# Designing an antibody Fv against a PaaD-like protein

The target is a PaaD-like protein (DUF59) from Acidobacteriaceae, possibly a single domain of it: MPLTEAEIRDALRDVYDPELPVNIVDLGLVYKVDLAADPDAPGLVPKQKVIIDLTLTTPGCPSHAQITEQIRNRLAGLQEVSTTEVNLVWEPKWSPARISLEAQQKLGIA

The starting Fv, with each chain numbered sequentially (H: marks heavy, L: marks light, and target residues have no prefix): VH: QITLKESGPTLVKPTQTLTLTCTFSGFSLSTRGIGISWIRQPPGKALEWLASIYYNDVKANNPSLKSRLTVTKDTSKNQVVLTMTNMDPVDTATYYCARVELILLILATFDIWGQGTLVTVSS VL: DIQMTQSPSSLSTSVGDRVTITCRASQDIAFAVAWYQQKPGKAPKLLIYAANKLQSGVASRFSGSGSGTDFTFTISSLQPEDVATYFCQQHVNLDVTFGQGTKLEIK

A model of the two together, with the target as the first chain:
């Protein structure tokens, strides 16, 4: 069974911002998840390429490499994933409005 | 005791470059979530944020002025320096440095301010 | 660029009165508003952050409310020492903007 965008986002809830106790999905940092079949990938299970558009709360923050590596490591654990590409994007600008209500409550904001 | 103090010229001619130094004490600019910001206020007018520099070397500049602004820090001297090029009489203002605290590492607040220095740009 | 439109631009009221100042953001900023007091000839002082959180050492007569685009700053009972100009500030990301200010006077 091929993976869905929702399943990728669920897996990404295991990836945390290194500075905040909130996962990158609940922070609203994952702007886009694209899935494409990878027919040239070896193995018996059909494979997919995953492309993630990721933003950060602040431009130029050095933590992006750490988050990117955690994304790649987490998705590499899925048998259906052949490669993961992570693109840093800055438009639209991130804002606190993108933080999920549950995460806002956990942070003591809402 | 936390203090910040602005120093530099109080009179600048049009087209010259302004260099202001913020000297602070009682805290470290290496502390997570801490930064220094420059904010100006023309006489009788609103506050205008200019630039910030943070503990992790992240910088932010006001987009309308970004080509004119440079901010640098020297953590060993407890100093932050603002350079603003091509000064014009409309840039006459009180210039403040302030400590910025990133609440939850995302919300910039200016919790402690220097007394400010008036810079007049005039022929 | 997020614009903060503050109203009124000035107001004059009596000691003991309730004072309300509003600030409107040009886009949804959730809770990312701070409020500052500036007395004549002095640097601003932070009063409220994250829309409704009172800064340490600030009197309880000051409060903030609102979310999204519309925010309110309130002084529950005006004191003589509250004569000042008040500014709102959005603190979304690192691109900071201030409102135009509200000058508060005693009648």
């Amino acid at each position: 069974m091929p993976l869905t965008e929702a399943e990728i986002r669920d897996a990404l809830r295991d990836v945390y911002d290194p500075e905040l106790p909130v996962n990158i999905v609940d922070l609203g940092l994952v702007y886009k998840v694209d899935l494409a079949a990878d027919p040239d990938a070896p193995g018996l299970v059909p494979k997919q390429k995953v492309i993630i558009d990721l933003t950060l709360t602040t431009p130029g923050c050095p933590s992006h490499a750490q988050i990117t590596e955690q994304i790649r490591n987490r998705l590499a654990g899925l048998q259906e994933v052949s490669t993961t590409e992570v693109n840093l994007v800055w438009e639209p600008k991130w804002s606190p409005a993108r933080i999920s209500l549950e995460a806002q409550q956990k942070l003591g904001i809402a | 005791q936390i203090t910040l103090k602005e120093s530099g010229p109080t009179l600048v001619k049009p087209t010259q470059t302004l260099t202001l130094t913020c000297t602070f004490s009682g805290f470290s600019l290496s502390t997570r979530g801490i930064g220094i910001s420059w904010i100006r206020q023309p006489p009788g007018k609103a506050l205008e944020w200019l630039a910030s520099i943070y503990y992790n070397d992240v910088k932010a500049n006001n987009p309308s002025l970004k080509s004119r602004l440079t901010v640098t820090k020297d953590t060993s001297k407890n100093q932050v320096v603002l350079t603003m090029t091509n000064m014009d009489p409309v840039d006459t203002a009180t210039y403040y440095c302030a400590r910025v605290e990133l609440i939850l590492l995302i919300l910039a607040t200016f919790d402690i301010w220097g007394q400010g220095t008036l810079v007049t740009v005039s022929s | 660029d997020i614009q903060m439109t503050q109203s009124p631009s000035s107001l004059s009221t009596s000691v003991g009165d309730r004072v309300t100042i509003t600030c409107r953001a040009s886009q949804d900023i959730a809770f990312a508003v701070a409020w500052y007091q500036q007395k004549p000839g002095k640097a601003p002082k932070l009063l409220i952050y994250a829309a409704n959180k009172l800064q340490s050492g600030v009197a309880s007569r000051f409060s903030g409310s609102g979310s999204g685009t519309d925010f309110t700053f309130t002084i529950s009972s005006l004191q003589p020492e509250d004569v000042a100009t008040y500014f709102c500030q959005q603190h979304v990301n690192l691109d900071v903007t201030f409102g135009q200010g509200t000058k508060l006077e005693i009648k």

All structures and effects on binding described here are computed, and none has been measured.

1. H:R32 forms a salt bridge with the target's E19. What does H:R32→K do? Predicted binding is about the same, and the starting design remains the running best. Lysine keeps the salt bridge, although L:N93 loses its packing against W94. Either positive side chain appears able to partner this glutamate.

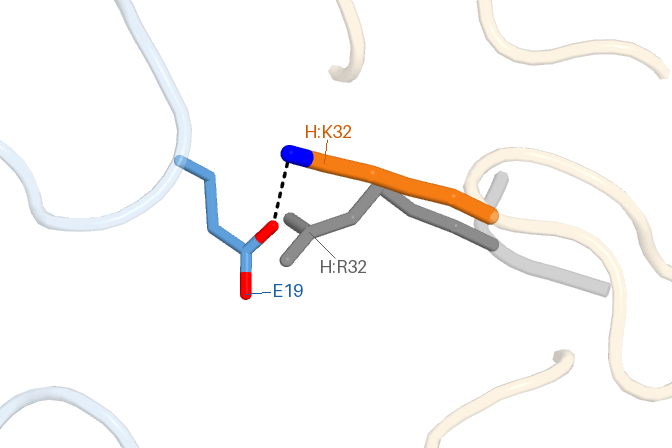
H:R32→K beside target E19, with the old side chain in gray, the new one in orange and target residues in blue. Here and below, any dashes link polar atoms that lie close in one sampled model; the description keeps to bonds found in a majority of the models.

2. L:V92, in CDR-L3, rests against the target's S95 and P96. How does L:V92→I fare? The calculation disfavors it, so valine stays. The variant cannot be placed on the target with confidence, leaving no new contacts to interpret. One possibility is that the site lacks room for an extra carbon.

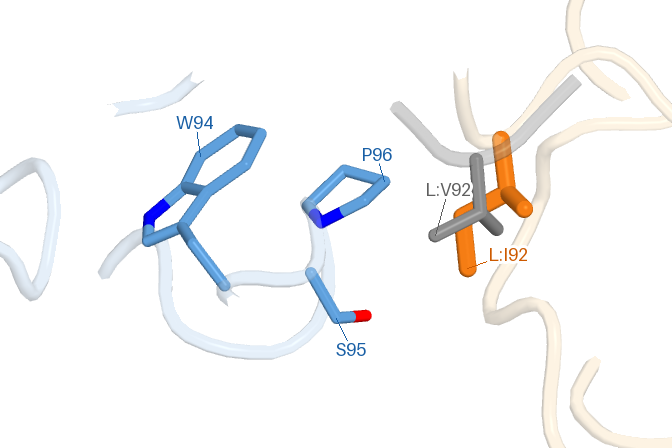
L:V92→I with target W94, S95 and P96.

3. H:I106, in CDR-H3, touches T57 and W94. What follows from H:I106→F? This mutation is predicted to strengthen binding and joins the running best. Phenylalanine keeps W94 and, in place of T57, reaches L20, P96 and I99. Its broad ring probably covers this hydrophobic patch more fully than isoleucine can.

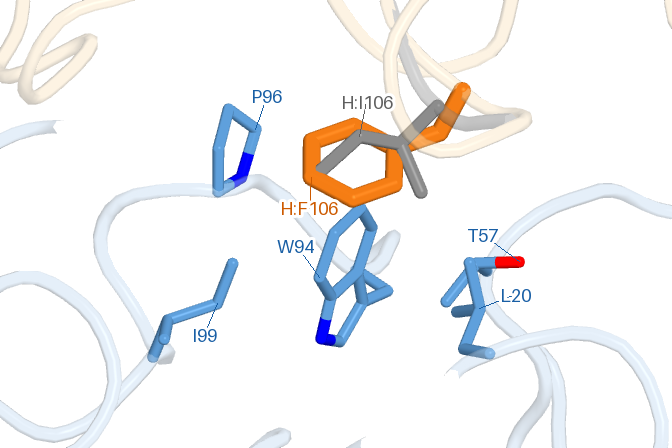
H:I106→F with target L20, T57, W94, P96 and I99.

4. Next door, H:L105 lies against E19 and L20. What happens when H:L105→G removes the side chain? The change is favored by the calculation and is carried forward. Glycine only grazes T57 and T58, and H:L104 loses contact with the target's L107, so the contacts do not explain the gain. Glycine may let the loop bend more comfortably, or it may help to remove a greasy group from beside the charged E19.

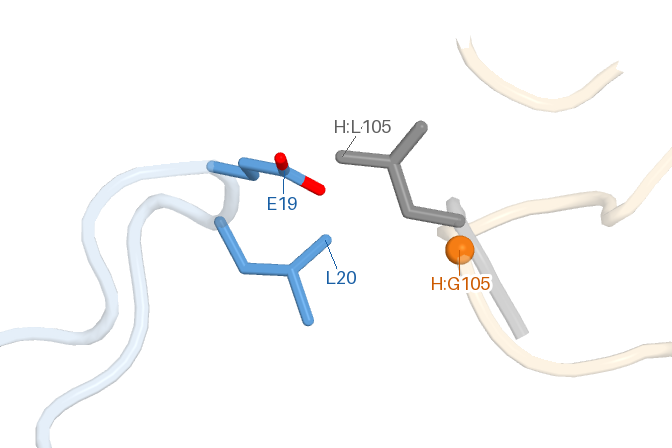
H:L105→G with target E19 and L20.

5. L:I29, in CDR-L1, makes only glancing contact with P96. Does shifting its branch point with L:I29→L matter? The calculation sees little difference, and isoleucine is retained. Leucine has no lasting contact with the target, and L:F31 loses its contact with I99. This position probably contributes little directly to the interface.

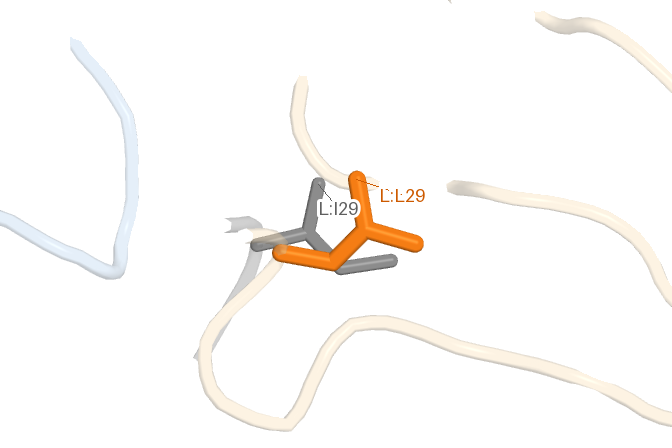
L:I29→L, with no target residue near enough to be drawn.

6. In the running best, H:L107 has no consistent contact with the target. What comes of placing a ring there with H:L107→F? Binding is predicted to weaken sharply, and the mutation is dropped. Phenylalanine finds no stable partner either. L:N93 gains a hydrogen bond to the W94 backbone, but L:F31 loses I99 and Q104. The cost therefore looks indirect, perhaps because the ring displaces nearby light-chain residues.

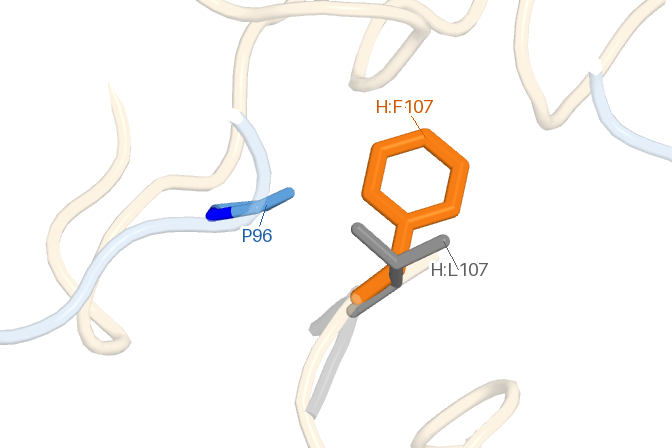
H:L107→F with target P96.

7. L:V92 still sits against S95 and P96. How does the calculation treat L:V92→A? Alanine is predicted to boost binding and enters the running best. It keeps the P96 contact and gives up S95. Together with round 2, this suggests a tight space where a small side chain lets the target settle against the loop.

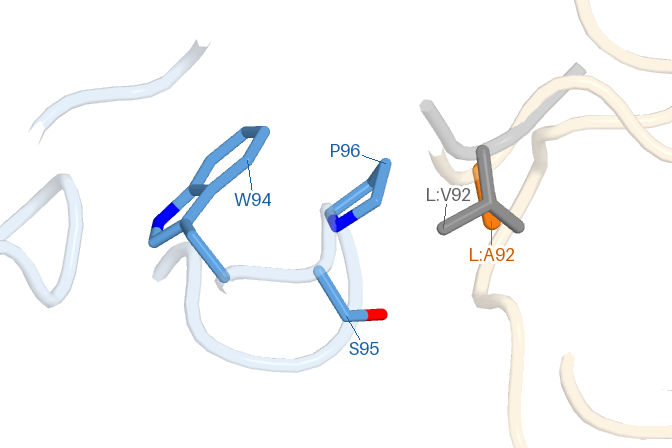
L:V92→A with target W94, S95 and P96.

8. H:R32 now lies along E19 as well as pairing with its charge. What does H:R32→K do in this changed background? Predicted binding again holds level, so arginine stays. Lysine reproduces both the packing and the salt bridge, which suggests that the exact shape of the positive group matters little.

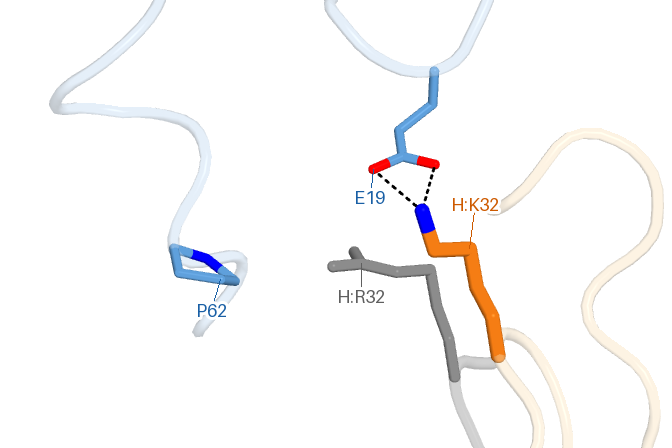
H:R32→K with target E19 and P62.

9. H:N56, in CDR-H2, hydrogen-bonds to the backbone of G60. What is the effect of H:N56→H? It is neither favored nor disfavored by the calculation, and the running best is unchanged. Histidine gives up the hydrogen bond and leans on P62. Ring packing against proline may roughly repay the lost polar contact.

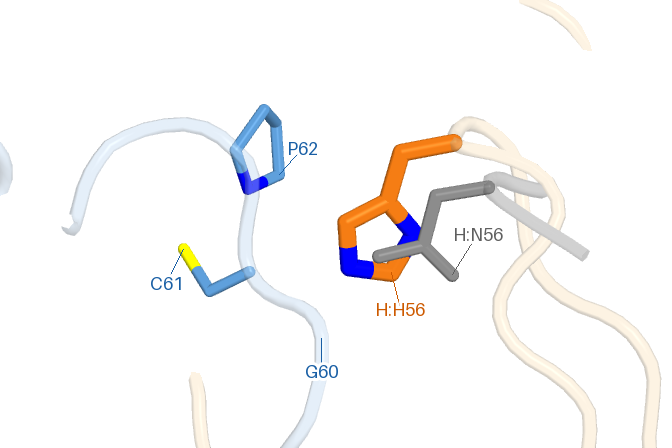
H:N56→H with target G60, C61 and P62.

10. At this stage H:F106 contacts T57, W94, P96 and I99. How does a flexible hydrophobic chain compare, in H:F106→M? It is strongly disfavored by the calculation, and phenylalanine is kept. Methionine holds T57 and W94 but misses P96 and I99. Gains elsewhere do not compensate: H:Y55 hydrogen-bonds to E19, H:L104 meets the target's L107, and L:K53 meets I109. As in round 3, the ring's reach to P96 and I99 seems to be what counts.

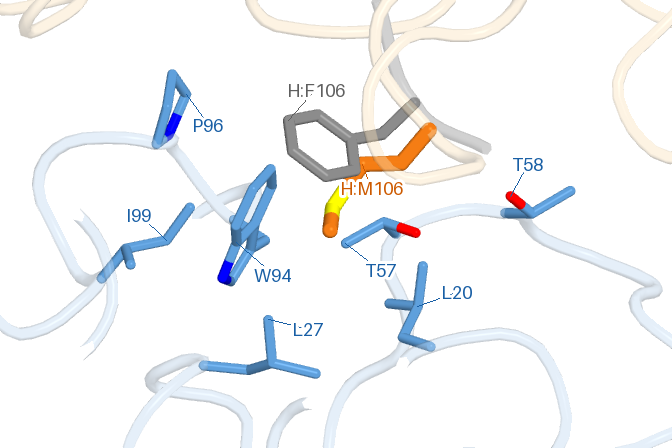
H:F106→M with target L20, L27, T57, T58, W94, P96 and I99.

11. L:A30 nestles against P96 and A97. What if L:A30→I enlarges it? The mutation is predicted to diminish binding greatly and is set aside. Isoleucine keeps both contacts and adds Q104, while H:N56 gains P62 and H:F106 gains L20. However, L:F31 loses I99 and Q104, and H:L104 loses L20. The added bulk plausibly pushes the neighboring L:F31 ring out of position.

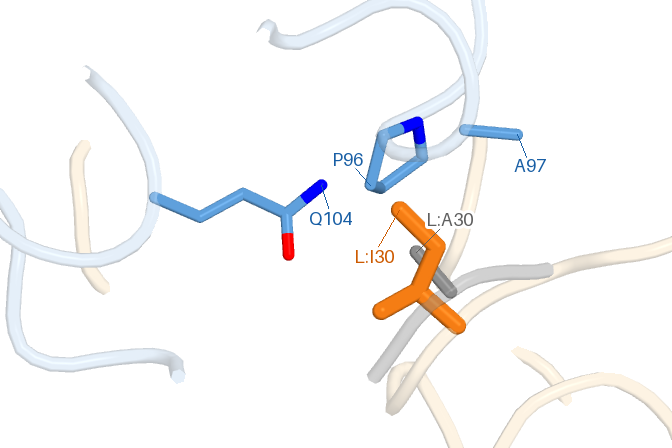
L:A30→I with target P96, A97 and Q104.

12. H:N56 still makes its hydrogen bond to the G60 backbone. Where does H:N56→F lead? Predicted binding hardly moves, and asparagine remains. Like histidine, phenylalanine trades that bond for contact with P62, and a backbone hydrogen bond also appears from H:G105 to T58. The site seems to accept either a polar contact or a ring.

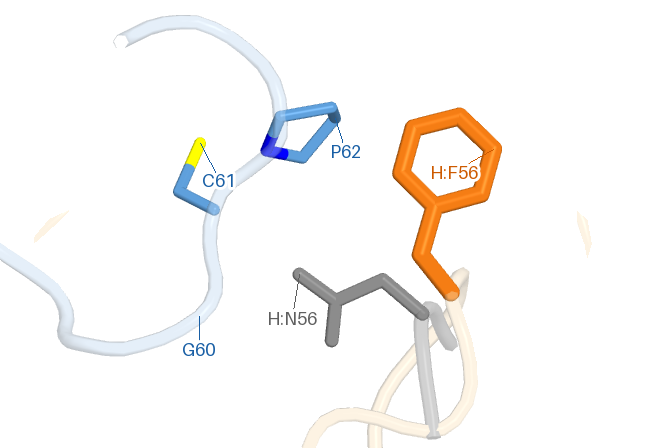
H:N56→F with target G60, C61 and P62.

13. L:A92 touches P96. What does L:A92→Y bring, with its ring and hydroxyl? The calculation heavily disfavors it, so alanine stays. Tyrosine contacts S95 and P96 and hydrogen-bonds to S95, so the contacts alone do not explain the loss. Size is the likelier cause, since every comparison at this position favors the smaller residue.

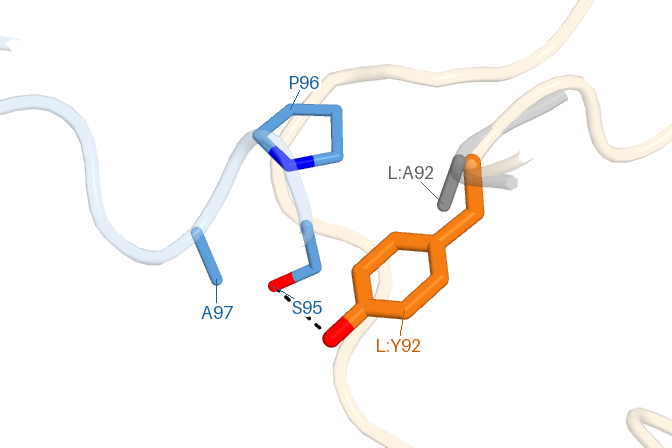
L:A92→Y with target S95, P96 and A97.

14. L:A32 only brushes P96. How does the interface respond to L:A32→V? Valine is predicted to weaken binding markedly and is not adopted. It makes fuller contact with P96, but L:A30 and L:A92 both lose that proline, and L:F31 loses I99. It may act as a wedge that holds the target away from the surrounding residues.

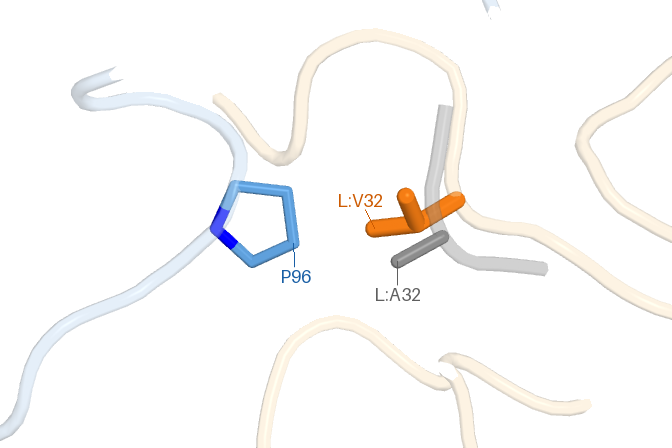
L:A32→V with target P96.

15. L:A32 is still just within reach of P96. What about L:A32→L, which branches farther from the backbone? This too is predicted to diminish binding greatly, and alanine is retained. Leucine meets P96, while L:A30 loses it and L:F31 loses I99. Contact with L20 passes from H:L104 to H:F106. With both shapes disfavored, added volume is the probable cause.

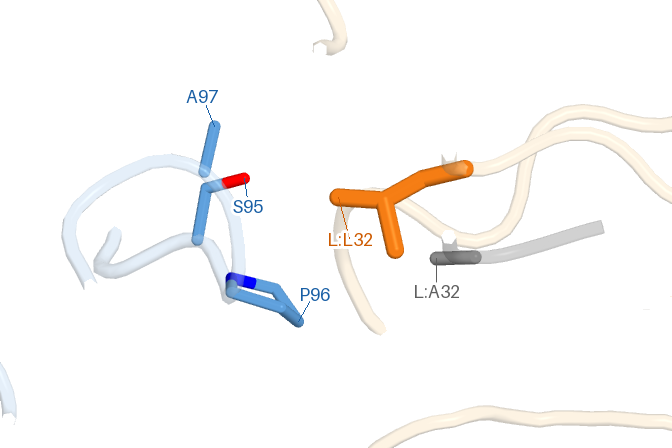
L:A32→L with target S95, P96 and A97.

The best design overall carries H:L105→G/H:I106→F/L:V92→A. It is predicted to bind far more strongly than the starting design, and its interface is modelled with moderate confidence.

Its sequence: VH: QITLKESGPTLVKPTQTLTLTCTFSGFSLSTRGIGISWIRQPPGKALEWLASIYYNDVKANNPSLKSRLTVTKDTSKNQVVLTMTNMDPVDTATYYCARVELILGFLATFDIWGQGTLVTVSS VL: DIQMTQSPSSLSTSVGDRVTITCRASQDIAFAVAWYQQKPGKAPKLLIYAANKLQSGVASRFSGSGSGTDFTFTISSLQPEDVATYFCQQHANLDVTFGQGTKLEIK

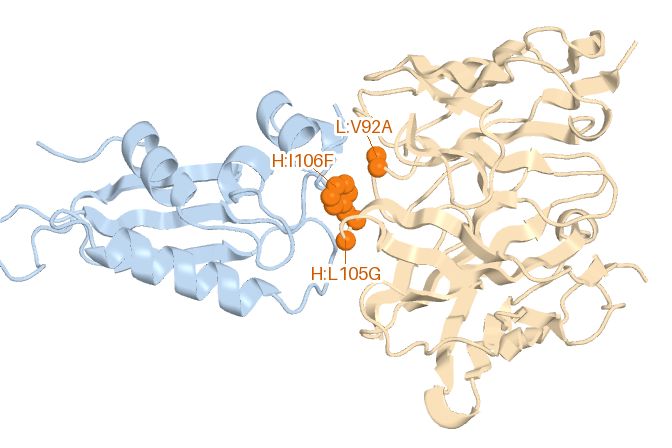
The whole final complex, with the target in pale blue, the binder in pale orange and the side chains that differ from the start as orange spheres.

Against this target, the predictions favor aromatic rings and small side chains arranged around P96. Phenylalanine at H:106 spans T57, W94, P96 and I99, and is preferred to isoleucine or methionine. L:F31, itself never mutated, covers P96, I99, Q104 and I109. Around these rings, the calculation prefers alanine at L:30, L:32 and L:92, and glycine over leucine at H:105.

Farther out, arginine and lysine at H:32 pair with E19 about equally well, and H:56 accepts asparagine, histidine or phenylalanine. The model also contains contacts that no round tested directly. These include the salt bridge from L:D95 to K93, the hydrogen bond from L:K53 to the G108 backbone, and the packing of H:L104 against L20 and I109.

The predictions argue against added bulk at L:30, L:32 or L:92, and against phenylalanine at H:107. Near P96, a larger side chain can gain contacts of its own and still weaken predicted binding, often while its neighbors lose theirs.